Nanobody variants against a carboxymuconolactone decarboxylase-like protein

The target is a carboxymuconolactone decarboxylase-like domain-containing protein from Pseudomonadota.

Target sequence, possibly one domain of the protein: MEDLDHYEAIPEFNRLRNEVLWGDVWKQTELSLRDRSLVTCAILGALGKTSELEYHMGLGIENGLTPDELRGLVVQLAIYSGWPNGVAAAKAGLAIFKADSQKSE

Starting nanobody, numbered sequentially along the chain: AVQLQASGGGFVQPGGSLRLSCAASGFTFRFYAMGWFRQAPGKEREFVSAILAFSGITYYADSVKGRFTISRDNSKNTVYLQMNSLRAEDTATYYCAAALGGSILSGRPYYWGQGTQVTVSS

In silico complex, binder last:
């Protein structure tokens, strides 16, 4: 069963994502990939974009964020953007936090 | 319980090909970088290849570059290793592994699978 790709359904949106978002902004060096991921996670968490936050927390780990840094982000979001946003962010990162707690010896 | 079930090994002549599969369960597969390691008798386990979960960046040991291709299918919770132009030196037990992010590259992954034997001999 096939799913519709919302980017393919809107070609200019997909073009901007590929050429501007990933191809330009994410390649700019004023922020490291790690810092750019942290800023992106903070914005998504504060706006309550939980599905996008889950994705960007995972990418953030690949870009050099640690699970402890993402725990700190959850706490920061709860204080500055509201407790429910902190709860949503904790859930968005839960797979990462559980994996970190269960590392093999 | 986490399981990484590797399969697809076997006996093959030099120059031949094999495709290894590793089916994962017990964790959220789409979050994990996946890798392949191998160990020949009397030698230490060594890194072969890895694929990151979100960026999709792939890594290969120098000895396998151009011959092996790693891929993943999140809908099937499976990582693959296509091995072409096999050589006697590729004979080993191949293990799949899982970790978060760049930790897959360190040889200390979070989870290891059971190995599958690859034997390359004429």

All structures here are predicted, and every outcome comes from scoring their interfaces rather than from measurement.

The first candidate is L52Y, in the binder's CDR2, where the leucine rests against target E62. It scores far above the starting design and becomes the parent, the design on which further replacements are made. The tyrosine lies against the same glutamate, while binder Y110 loses contact with target A99. A ring may cover E62 better, but the contacts do not explain so large a gain.

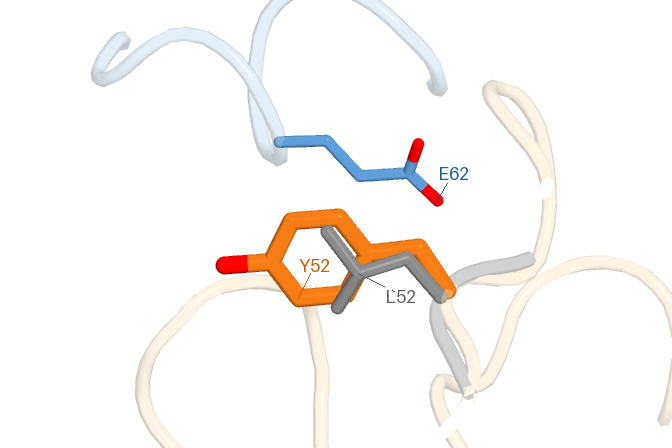
L52Y beside target E62, with the old side chain in gray, the new one in orange and the target in blue. Here and below, any dashes link polar atoms that lie close in one sampled model; a bond that most other predictions lack is treated as absent in the text.

S55R replaces a CDR2 serine that hydrogen-bonds to target E62 through both its backbone and its hydroxyl. Predicted affinity falls sharply, and the parent stays. The arginine leans on target L59 and makes neither bond, and binder A53 loses a backbone bond to target M1. Opposite charge is apparently no substitute for a small donor placed close to the glutamate.

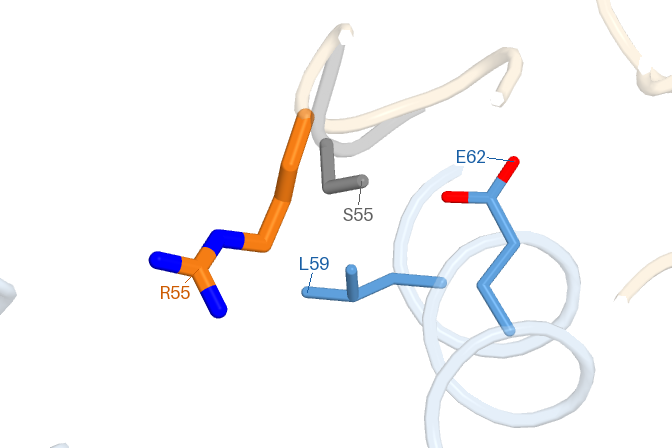
S55R with target L59 and E62.

In CDR3, Y110E puts an acid in place of a tyrosine that lies against target K103. This candidate ranks far worse than the parent. The glutamate keeps that contact and adds a salt bridge to the lysine, but binder L100 comes away from target A99. An exposed ion pair probably repays too little for the loss of a broad aromatic surface.

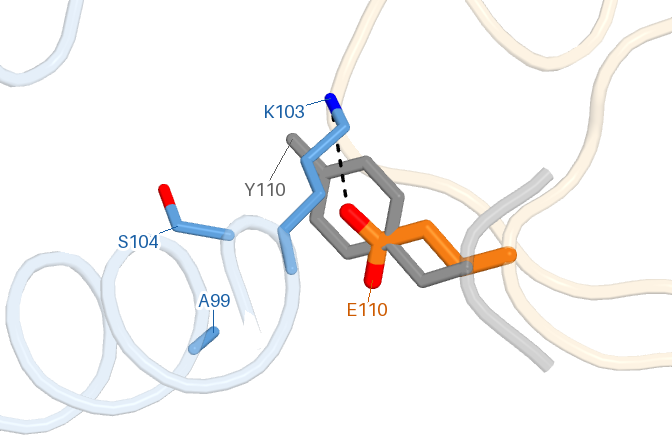
Y110E with target A99, K103 and S104.

T28Y+F54Q+Y110S alters all three binding loops. In the parent, T28 touches target A95, Y110 touches target K103, and F54 sits against target Y55, G58, L59 and E62, with a backbone hydrogen bond to E62. The combination is far inferior by the score. It cannot be placed reliably on the target, so there are no new contacts to read. Losing two interface rings is a plausible cause, though no single replacement can be blamed.

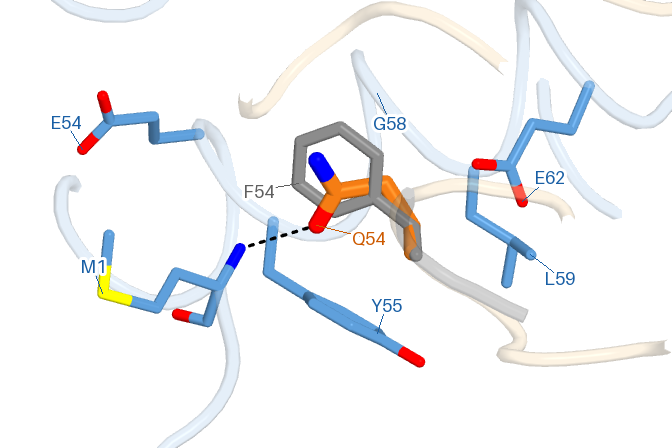
F54Q with target M1, E54, Y55, G58, L59 and E62.

F54Y adds only a hydroxyl to the binder ring that covers the target helix from Y55 to E62. The candidate is predicted to bind much worse, and its position on the target is uncertain. Target G58, having no side chain, likely lets the phenyl ring come close to the helix, where an added hydroxyl may find neither room nor a partner.

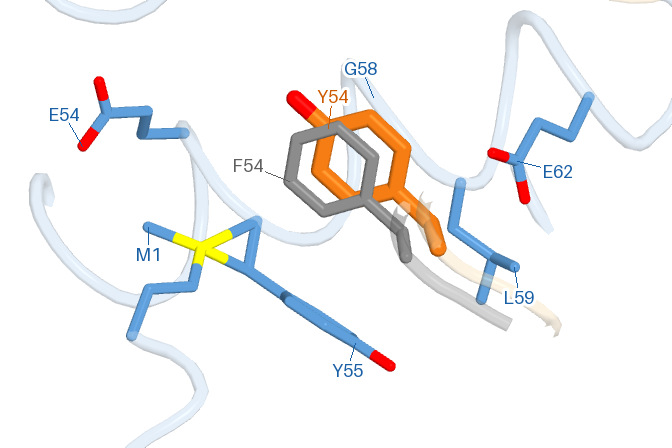
F54Y with target M1, E54, Y55, G58, L59 and E62.

F31V+F54L+S55R changes the CDR1 phenylalanine that touches target E54, A95 and I96, along with the ring over target G58 and the serine bonded to target E62. It scores far below the parent and yields no dependable model of the complex. S55R is very costly alone and could account for this, so the result says little about either of its companions.

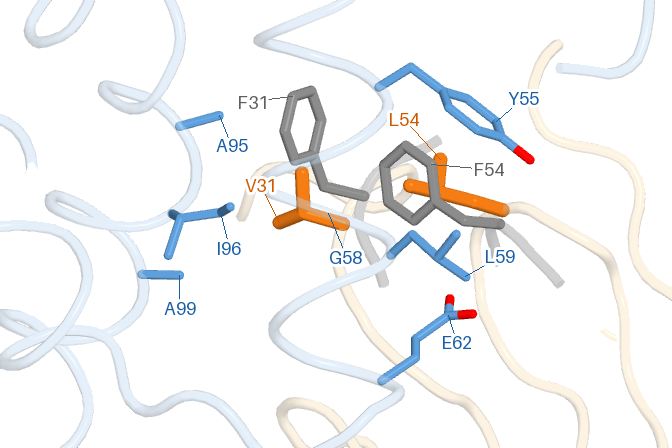
F54L and F31V with target Y55, G58, L59, E62, A95, I96 and A99.

Y110F removes the hydroxyl from the binder tyrosine next to target K103. The ranking is essentially unchanged, and the parent keeps its tyrosine. The phenylalanine still lies against the lysine and makes a backbone hydrogen bond to target S104. Set beside Y110E, this suggests that the ring does the useful work and the hydroxyl is dispensable.

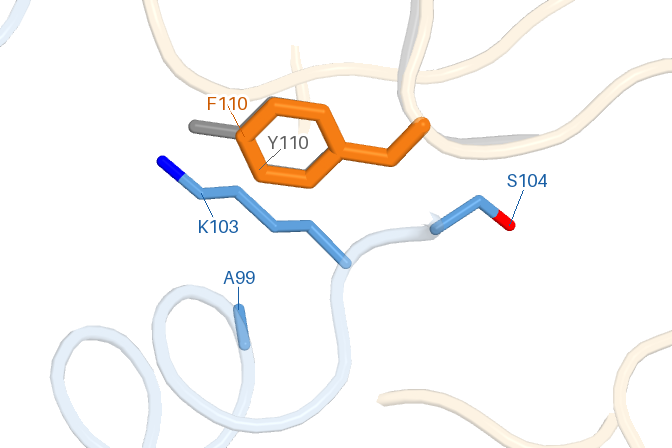
Y110F with target A99, K103 and S104.

Y52L+I57S+S106L returns the tyrosine on target E62 to leucine and changes two binder residues that have no consistent contact with the target. Predicted affinity falls a long way. L52 still touches E62, and the new S57 and L106 remain unengaged. Undoing L52Y is the likeliest cause, although the other two could affect loop shape.

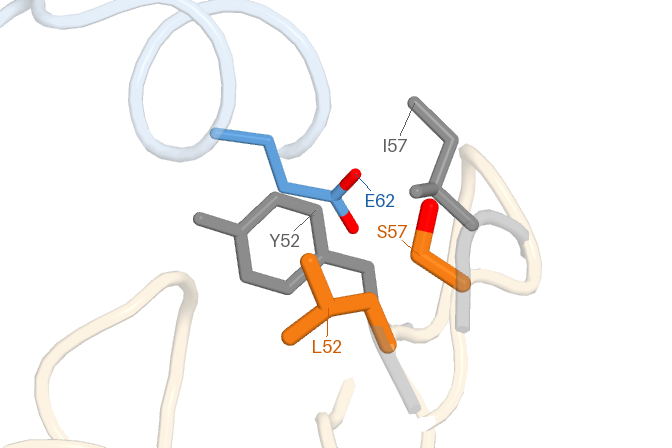
Y52L and I57S with target E62.

Y52W sets a larger ring in place of that same tyrosine against target E62. The candidate ranks far below the parent, with no trustworthy placement on the target. Since tyrosine outscores both leucine and tryptophan, the site seems to suit a single ring, and the indole may be too bulky.

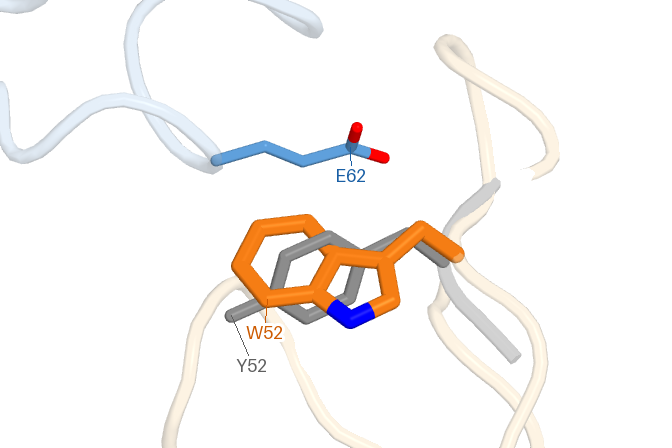
Y52W with target E62.

F31L+F54M+P109R makes two binder rings aliphatic: F31, on target E54, A95 and I96, and F54, on the helix around target G58. It also replaces a CDR3 proline that has no regular partner. By the score, the result is greatly inferior. L31 only grazes target E54 and A95, and R109 just reaches target S104. M54 keeps the phenylalanine's partners and adds a backbone hydrogen bond to target Y55. A flexible chain may fill that site less well than a flat ring, but the three effects cannot be separated.

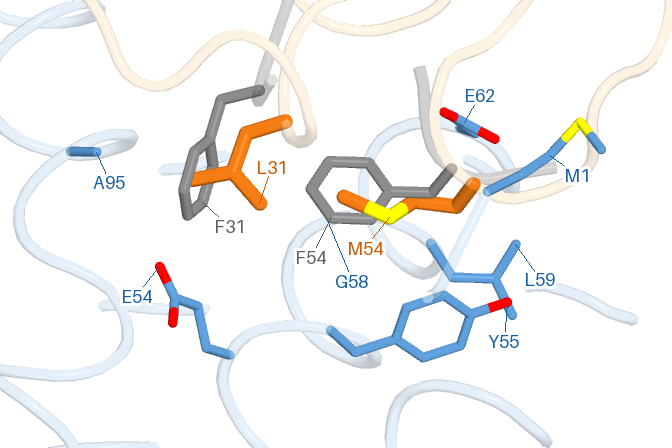
F54M and F31L with target M1, E54, Y55, G58, L59, E62 and A95.

Y32E exchanges the CDR1 tyrosine resting on target A99 for a glutamate. It is predicted to bind far worse, and the modelled complex is unreliable. The likely penalty is twofold: the ring no longer covers the alanine, and a negative charge approaches a surface that already carries acids such as target E62.

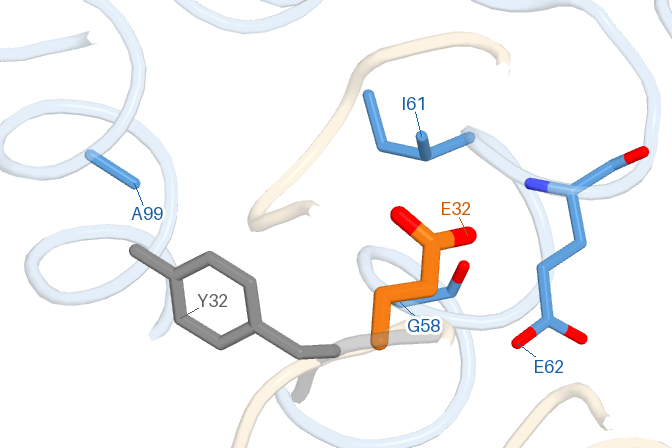
Y32E, overlaid on the parent's pose, with target G58, I61, E62 and A99.

Y52L+G102R+S103K puts leucine back against target E62 and adds basic side chains at two CDR3 positions that make no lasting target contact. This candidate scores above the parent and takes its place, so all three replacements carry forward. L52 still touches E62, the new R102 hydrogen-bonds to the backbone of that glutamate, and binder K103 finds no steady partner. Because leucine is the poorer residue at 52 in the earlier comparison, the CDR3 pair probably more than compensates for it. The arginine's bond and a general attraction to the acidic surface may both contribute, but neither replacement is tested alone.

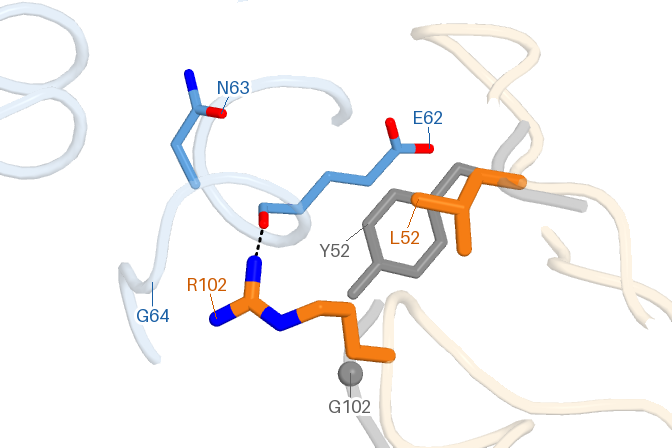
Y52L and G102R with target E62, N63 and G64.

On this new parent, A53K lengthens a CDR2 alanine whose backbone hydrogen-bonds to target E62. A steep fall in predicted affinity follows. That bond survives, but binder R102 loses its own bond to E62 and binder L100 leaves target I96, while binder F31 picks up target G58. The lysine appears to disturb the seating of the neighbouring loops without gaining a salt bridge.

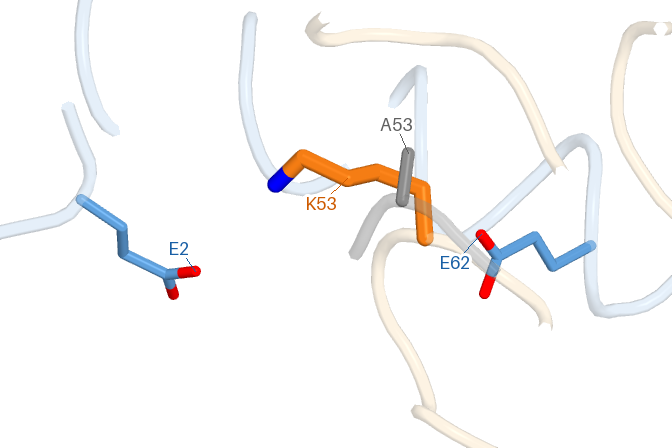
A53K with target E2 and E62.

L100D replaces the CDR3 leucine that lies against target I96 and A99. It ranks much worse, and no binding arrangement is predicted with confidence. Aspartate is costly to strip of water, and these nonpolar partners presumably offer it nothing in return.

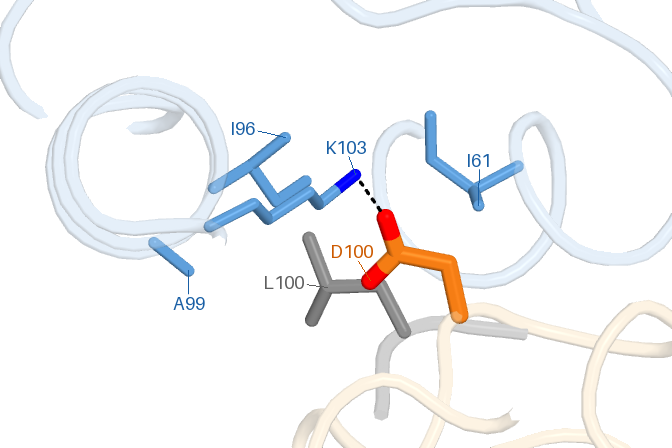
L100D with target I61, I96, A99 and K103.

F31V, now on its own, shrinks the binder side chain that touches target E54, A95 and I96. Predicted affinity rises, and the candidate becomes the parent. The valine keeps A95 and I96 and lets go of E54, while binder L100 trades target I96 for target D100. A compact branched side chain may let the loops settle more comfortably against the helix. The earlier loss with F31V+F54L+S55R therefore probably comes from its CDR2 replacements, although the parent differs.

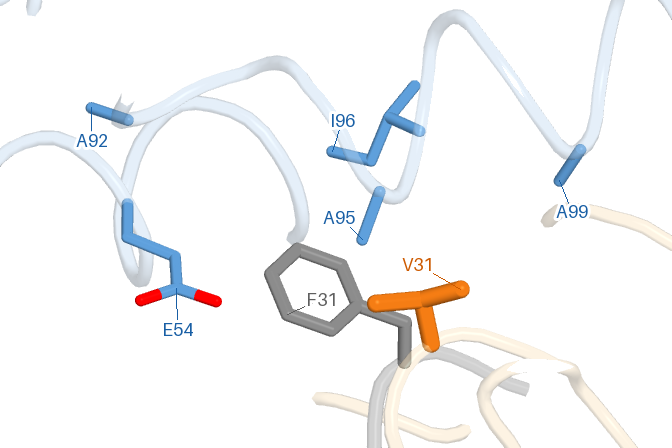
F31V with target E54, A92, A95, I96 and A99.

S55E+G101T+R102K changes three binder residues around target E62: the serine bonded to it, a glycine that brushes it and target I61, and the arginine bonded to its backbone. The candidate scores far below the parent, and its placement is too uncertain to show contacts. An acid facing E62 would be expected to repel it, though crowding by threonine or the loss of the arginine could also matter.

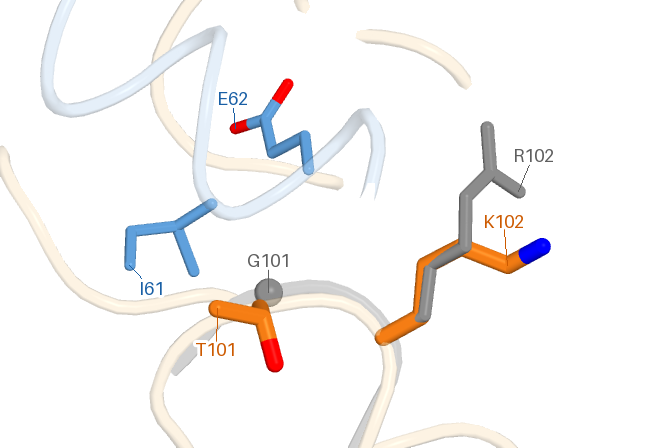
R102K and G101T, overlaid on the parent's pose, with target I61 and E62.

The best design overall is the starting nanobody with F31V+G102R+S103K, position 52 having returned to leucine. It ranks far better than the start, and its interface is predicted with confidence.

Final sequence: AVQLQASGGGFVQPGGSLRLSCAASGFTFRVYAMGWFRQAPGKEREFVSAILAFSGITYYADSVKGRFTISRDNSKNTVYLQMNSLRAEDTATYYCAAALGRKILSGRPYYWGQGTQVTVSS

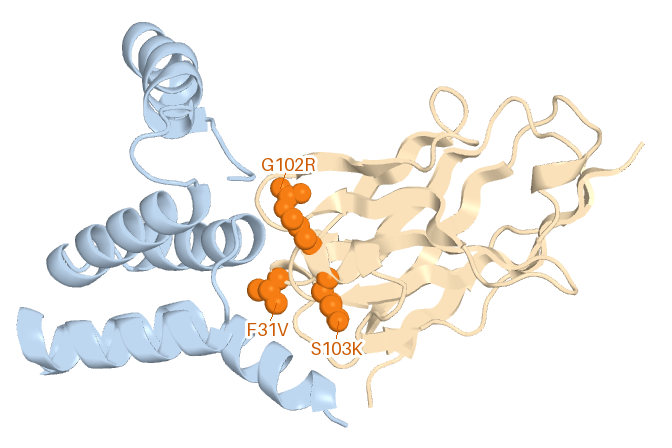
The final complex, with the target in pale blue, the binder in pale orange and the side chains that differ from the start as orange spheres.

The predictions favor a binder that surrounds target E62 with hydrogen bonds. In the final design these come from the backbone of binder residues 53 to 55, the S55 hydroxyl, and R102, which reaches the glutamate's backbone. Small residues are preferred at 53 and 55, with phenylalanine at 54 covering target Y55 and G58. At binder position 52, tyrosine is predicted to bind much better than leucine or tryptophan when changed alone, and its combination with R102 and K103 on the binder remains untested.

Along the target helix from A95 to K103, the predictions favor nonpolar and aromatic contact: valine at binder position 31 against A95 and I96, tyrosine at 32 and leucine at 100 against A99, and tyrosine or phenylalanine at 110 against K103. Binder R30 also forms a salt bridge with target E54, and binder Y111 bonds to the backbone of target Q102, though neither is varied here. The predictions disfavor acids at binder positions 32, 100 and 110, long basic side chains at 53 and 55, and even one added hydroxyl on F54. Added positive charge accompanies a gain only at binder positions 102 and 103, where it displaces no established contact.